# Fitting a minibinder to a Bacteroidota protein-tyrosine-phosphatase

The binder covers a surface of this Bacteroidota protein-tyrosine-phosphatase formed by the last helix and the loop leading into it. Exposed backbone and hydrophobic side chains run through the middle, with charged residues around the rim. The 83-residue binder lays its first helix along this surface, while its second and third helices and a loop meet the edges. All structures and effects on binding described here come from computational prediction, not from the bench.

Target sequence: MIKVLFVCSKNKWRSRTAETIFKNTAGLHVRSAGTERSAQIRLTQKLIEWAEVIFVMENKHKTRIQKTFRAALENQELVVLDIPDLYPYMDEALIKLLEDSVAYYFEEE

Starting binder: VSPEIKERAKLIVRRILQRIMYRILSAIKRAATGGYDDYYDDDDGYEGYLRMPPAVRALIQAVIELHERLPELFDRLIDRILA

The two are predicted to dock like this:
Amino acid sequence: MIKVLFVCSKNKWRSRTAETIFKNTAGLHVRSAGTERSAQIRLTQKLIEWAEVIFVMENKHKTRIQKTFRAALENQELVVLDIPDLYPYMDEALIKLLEDSVAYYFEEE
Amino acid sequence: VSPEIKERAKLIVRRILQRIMYRILSAIKRAATGGYDDYYDDDDGYEGYLRMPPAVRALIQAVIELHERLPELFDRLIDRILA
């Protein structure tokens, strides 16, 4: 099982959609969180330590993790998906972007 | 040309197109907000998009729709060129 964490700002739309569509994928153990204090599930040092691959929606999330949680970052792979915050939960275009981006990453392995 | 090479080319093109789409949408958002949201992690995001003028939302949707069509066009071109 590969431990995958999806991160966006509020854990409301993008990362929550990602958790939903990938949670039943064989070989993956999926969680999600947000970087903002108002997030539904706030990103923590324990979540970062748990993850083996961290998919962030935008580069600003990567920067935030590197600044705030540097001590927790060791062997994790931190991948920027470039998915803008322009989609509601389970939007069909958002799902396609997430599927294509994650498939691209795993084809590279 | 092997099917594996064709499929890898298609994946690479899709990733490039997604990065271009992201840059275009970010530029539209910056223009619509005067650039303020670029400096803070807590921008309004999708909720901010819903409050944008209808013409700006229509432009954003047109870019999204174009990005949905472009990968299929490039898939067809790759299949033709690398036949």

Every replacement is in the binder, and each round is compared with the current lead, initially the starting design.

## Round 1: R15→A, I60→R, E68→Q

Think of R15→A, I60→R and E68→Q together as a predicted downgrade to binding. In helix 1, R15 hydrogen-bonds to the target's V80 and L81 backbone, forms a salt bridge with D82, and rests against L81 and Y104. Alanine keeps only the Y104 contact. In helix 3, R60 settles against target L86, while Q68 grazes target A93 as the glutamate did. Losing the arginine's reach is a plausible cause, but the replacements are not tested separately. The lead is unchanged.

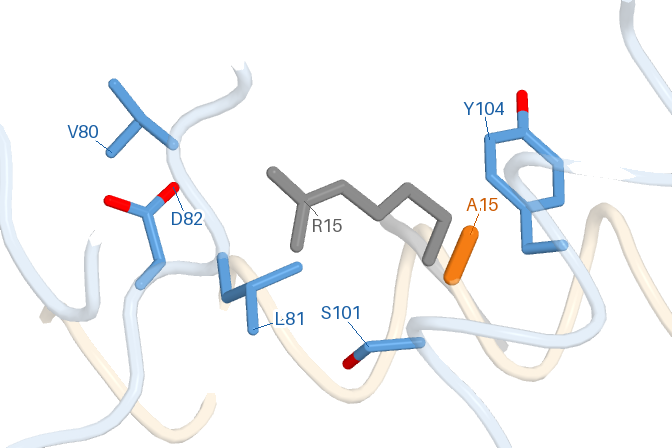
R15→A near target V80, L81, D82 and Y104, with the old side chain gray, the new one orange and target residues blue. The close-ups each come from a single predicted structure, whose polar contacts are dashed; the text counts only contacts that most of the models share.

## Round 2: M21→H

Predicted binding after M21→H is about the same. The helix 1 methionine lies against target L97, whereas histidine hydrogen-bonds to target Y87 instead. A polar contact apparently substitutes for a hydrophobic one at little cost or gain, and the lead keeps methionine.

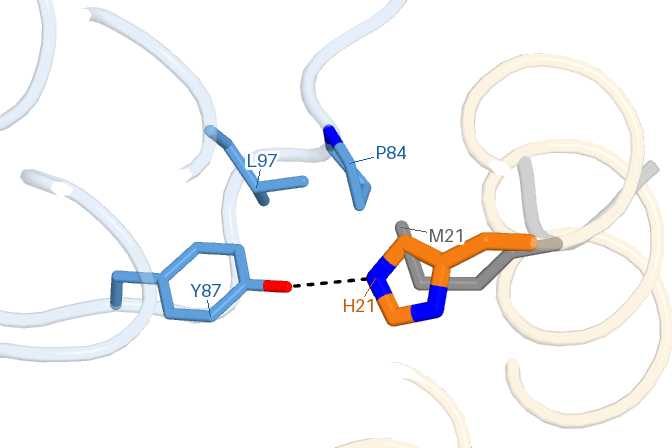
M21→H with target P84, Y87 and L97.

## Round 3: R15→Y, L25→I, E47→D

Modelled binding with R15→Y, L25→I and E47→D holds. Tyrosine retains the contact with target Y104 but gives up the arginine's polar network. Further along helix 1, I25 touches target P84 as well as L86. In helix 2, the shorter D47 loses the salt bridge to target K12.

Binder R19 now hydrogen-bonds to the target's L81 backbone, and binder I60 meets target L86, although binder I64 leaves target Y87. These gains may offset the losses, so R15 is dispensable in at least this setting. Nothing is carried forward.

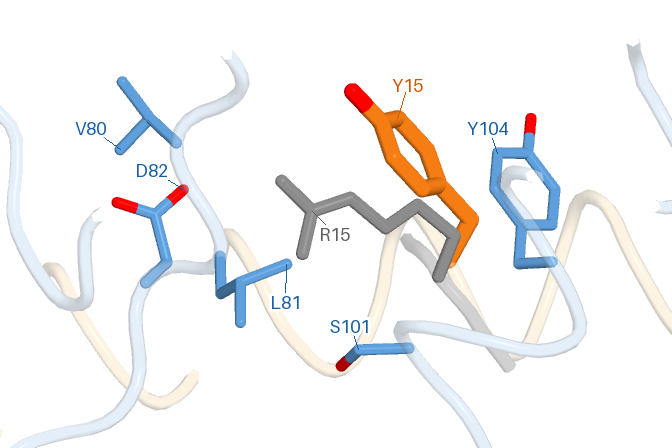
R15→Y with target V80, L81, D82 and Y104.

## Round 4: D42→E

It seems from the prediction that the D42→E variant binds about as strongly as the current lead. Either side chain in this binder loop lies against target E36. The extra methylene changes neither charge nor partner, and aspartate stays.

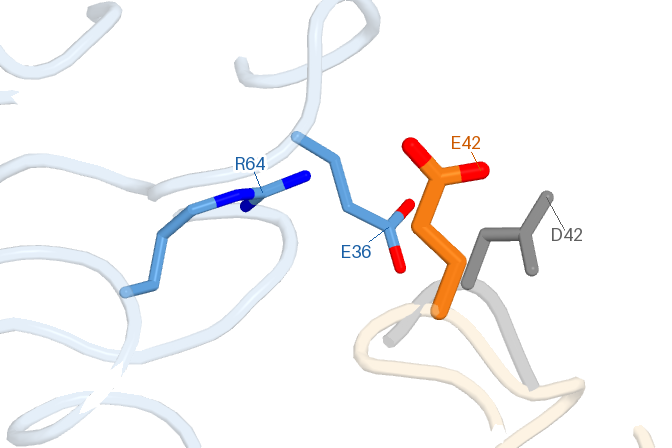
D42→E with target E36 and R64.

## Round 5: Q18→L

Think of Q18→L as a downgrade to computed binding. From the middle of helix 1, the glutamine hydrogen-bonds to the target's L81 and D82 backbone and to S101, while leaning on L97. Leucine preserves only the L97 contact. Binder M21 also leaves target L97, and binder Y46 loses a backbone hydrogen bond to target D85.

This replacement stands alone, so the cost belongs to position 18. The likely reason is that leucine sits beside polar groups it cannot satisfy. Glutamine is retained.

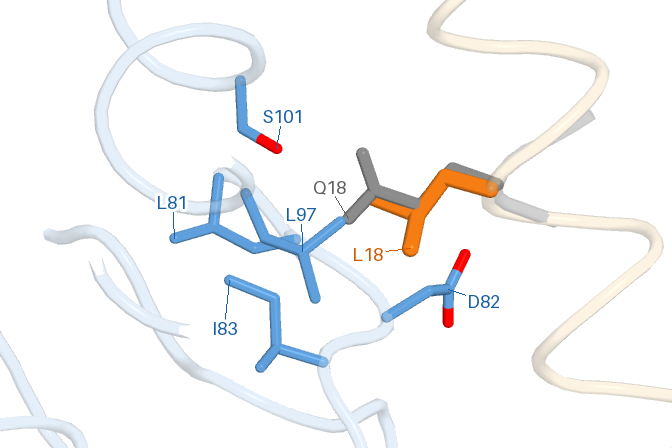
Q18→L with target L81, D82, L97 and S101.

## Round 6: I20→M

Binding after I20→M is expected to be the same. Neither side chain at this helix 1 position makes lasting contact with the target. Binder E47 picks up a contact with target W13, to no evident benefit, and the lead stands.

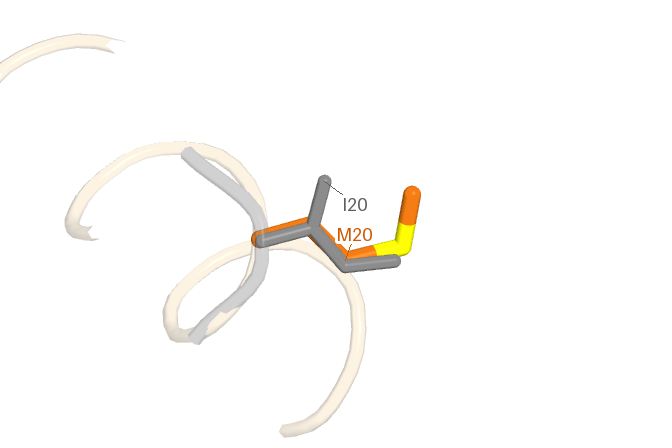
I20→M, with no target residue close enough to be drawn.

## Round 7: R14→E, R19→E, E68→R

Predicted binding with R14→E, R19→E and E68→R holds. In helix 1, E14 removes a positive charge from near target K96, while E19 turns a salt bridge with target D82 into a like-charge encounter. R68 finds no partner, and binder Q18 and M21 both slip off target L97. Relief of one repulsion may balance the creation of another, or these charges may matter little here. None of the reversals is kept.

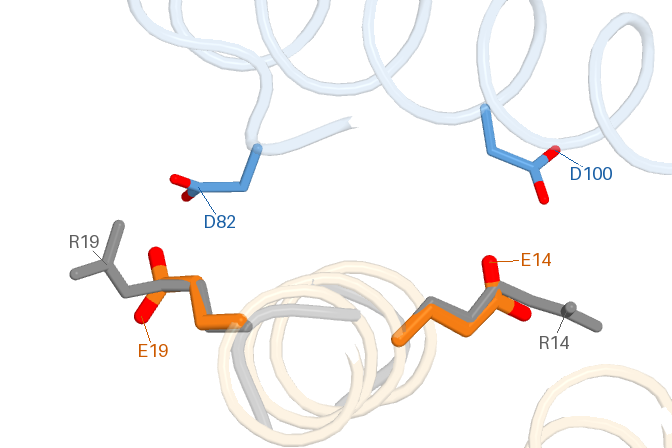
R14→E and R19→E with target D82 and D100.

## Round 8: Y22→H, D41→W, I64→F

It seems that the Y22→H, D41→W, I64→F variant binds far less strongly than the current lead in the prediction, and it cannot be placed reliably on the target. We can therefore read only the old contacts. Y22 in helix 1 hydrogen-bonds to target E58 and covers D82, I83 and P84. The loop residue D41 pairs with target R64, and I64 in helix 3 rests on target Y87. Disturbing these separate sites at once may be too much, but no single replacement can be blamed. The lead stays.

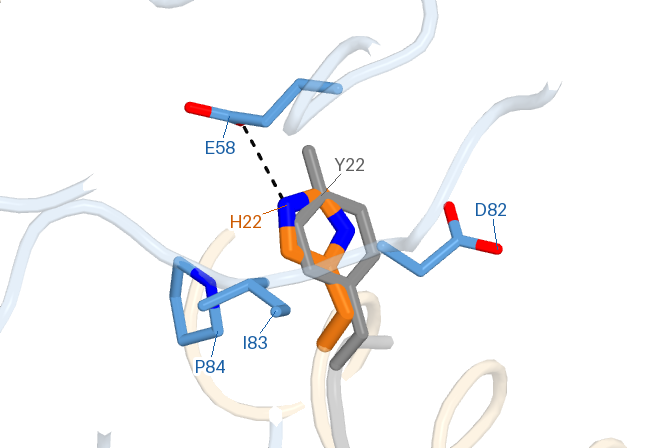
Y22→H with target E58, D82, I83 and P84.

## Round 9: R19→P

Think of R19→P as a neutral replacement for predicted binding. The salt bridge to target D82 disappears, and neighbouring binder Q18 loses its contacts with target L81, L97 and S101 while settling against D82. Proline also tends to disrupt a helix, so the contacts do not explain this tolerance. It is not adopted.

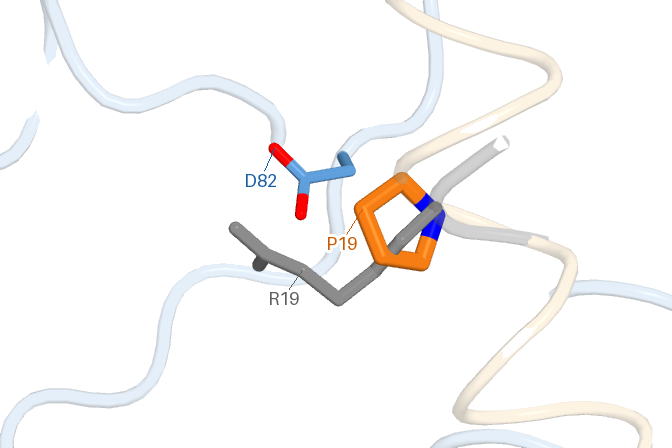
R19→P with target D82.

## Round 10: D42→E, D43→Y, E65→R

Computed binding after D42→E, D43→Y and E65→R is about the same. The loop's backbone hydrogen bond to target K10 passes from binder position 43 to 42, and the tyrosine only brushes K10. Position 65 in helix 3 stays clear of the target. The loop seems able to rearrange and preserve its attachment, and the lead is unchanged.

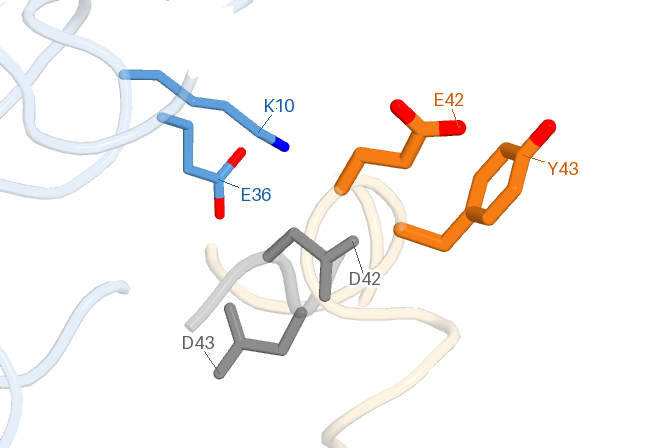
D42→E and D43→Y with target K10 and E36, the old binder laid onto the new pose.

## Round 11: I12→F, Y22→H, Y46→L

Modelled binding with I12→F, Y22→H and Y46→L worsens. In helix 1, F12 makes fuller contact with target Y104, and H22 keeps the hydrogen bond to target E58 but no longer reaches I83. The larger change is in helix 2. Y46 nestles among target W13, L86, Y87 and P88, with its backbone bonded to D85, whereas leucine merely skims D85.

Binder E47 also loses its salt bridge to target K12, and binder M21 and I64 lose their packing. Reduced aromatic coverage may contribute, though the effects cannot be separated. The set is dropped.

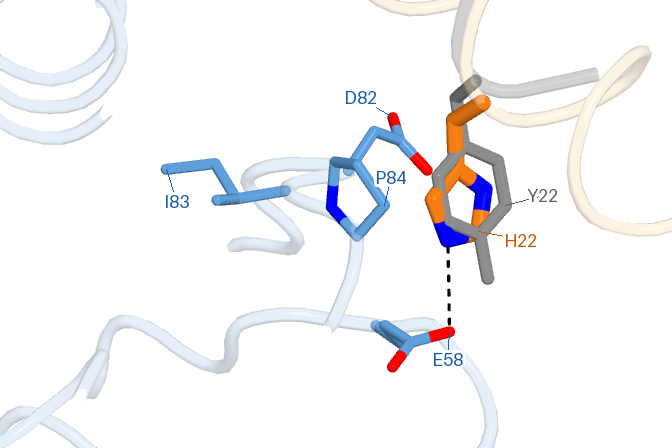
Y22→H with target E58, D82, I83 and P84.

## Round 12: A9→V, I24→V, D41→Y

It seems that the A9→V, I24→V, D41→Y variant has about the same predicted affinity as the current lead. Both helix 1 positions lie outside the interface. Tyrosine at 41 removes the salt bridge to target R64, but also the repulsion from target E36, which may even things out. Binder D43 loses its backbone bond to target K10 without apparent penalty. The lead remains the starting design.

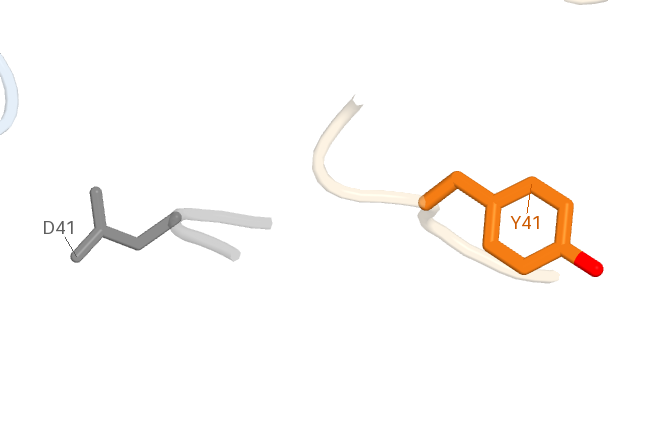
D41→Y, with the old binder laid onto the new pose and no target residue close enough to be drawn.

## Round 13: I12→R, M21→V, S26→M

Think of I12→R, M21→V and S26→M as an upgrade to predicted binding. All lie in helix 1. Where isoleucine only grazed target Y104, arginine hydrogen-bonds to it, and methionine at 26 reaches target P84, which serine did not. Meanwhile V21 gives up target L97, and binder R19 loses its salt bridge to target D82. The longer side chains at 12 and 26 plausibly outweigh those losses, but credit goes to the set, which becomes the current lead.

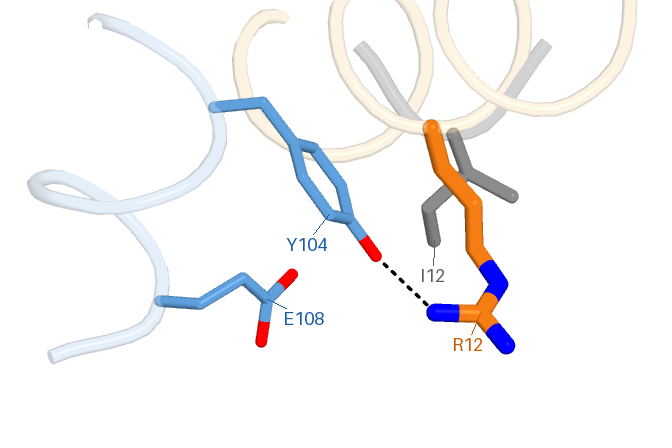
I12→R with target Y104 and E108.

## Round 14: L25→W, D42→Q, Y46→L

Binding after L25→W, D42→Q and Y46→L is predicted to be about the same, although the binder shifts on the target. Tryptophan spans target P84 and L86, Q42 brushes target D85 instead of K10, and L46 again abandons most of the tyrosine's contacts.

Binder L11, R12 and R15 gain packing against target D100, Y104 and S101 respectively, while R15 and Q18 lose some polar links to the target's V80–D82 stretch. Y46 is thus replaceable here, perhaps because the new packing compensates. The round 13 design stays in front.

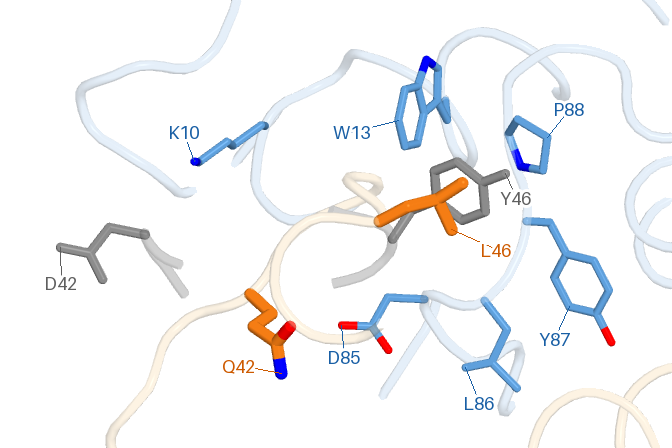
Y46→L and D42→Q with target K10, W13, D85, L86, Y87 and P88.

## Round 15: P71→K

Computed binding with P71→K improves greatly. The helix 3 proline makes no lasting target contact, whereas lysine forms a salt bridge with target D100. Nearby, binder E68 trades its contact with target A93 for a salt bridge to K96. Binder R12 also packs against target Y104, though binder D43 comes near the like-charged target D85.

The gain belongs to this one replacement. It probably reflects complementary charges joining helix 3 to the target's last helix, and removing proline may also make the binder's helix more regular. This variant becomes the current lead.

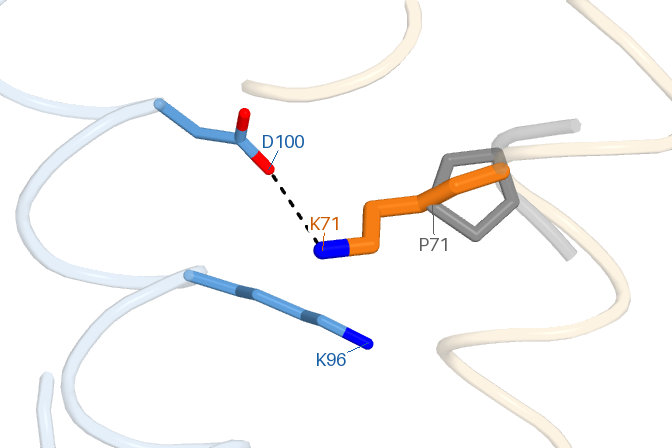
P71→K with target K96 and D100.

## Round 16: Y22→F

It seems that the Y22→F variant binds about as strongly as the current lead in the model. Phenylalanine loses the hydrogen bond to target E58 but still covers E58, D82, I83 and P84, suggesting that the ring matters more than the hydroxyl. Among smaller shifts, binder R8 meets target E107 and binder R12 loses a salt bridge to target E108. Tyrosine stays.

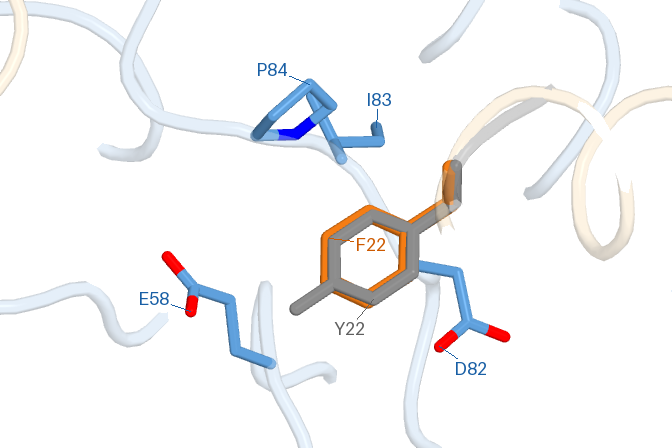
Y22→F with target E58, D82, I83 and P84.

## What this target wants from a binder

The best design comes from round 15 and carries I12→R, M21→V, S26→M and P71→K. It is predicted to bind far better than the start, with a confidently modelled interface.

Final binder: VSPEIKERAKLRVRRILQRIVYRILMAIKRAATGGYDDYYDDDDGYEGYLRMPPAVRALIQAVIELHERLKELFDRLIDRILA

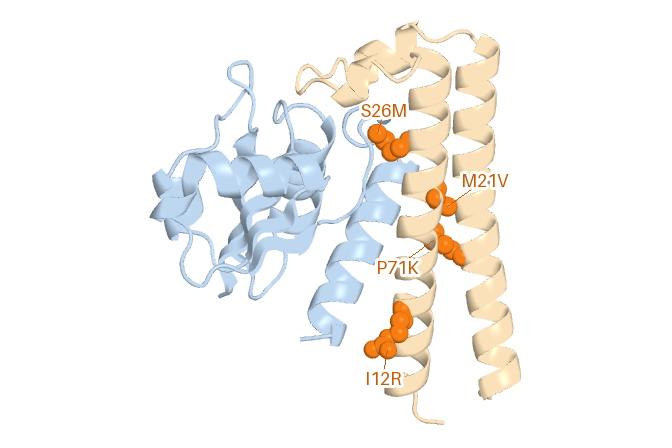
The final complex, with the target pale blue, the binder pale orange and side chains that differ from the start as orange spheres.

The predictions favor charge complementarity along the target's last helix. The clearest case is lysine at binder position 71, facing target D100. In the final model, binder R14 also pairs with target D100, E68 with target K96, and R12 with target E108, while binder L11 and R12 pack against target Y104.

At the centre, they favor a hydrogen-bonding side chain such as glutamine at binder position 18, facing target S101 and the backbone around L81. Binder R15 suits the adjacent backbone and target D82, though tyrosine is tolerated in one combination.

Over the target's P84–P88 loop, the predictions favor aromatic and hydrophobic cover: tyrosine or phenylalanine at binder position 22, supported by L25, Y46, Y49 and I64. The binder's own loop at 41–43 tolerates several changes without gaining from them.

The clearest things to avoid are leucine at binder position 18 and a return to proline at 71. Histidine at 22 and alanine at 15 also deserve caution, since they appear only in combinations predicted to bind more weakly, although neither is tested alone.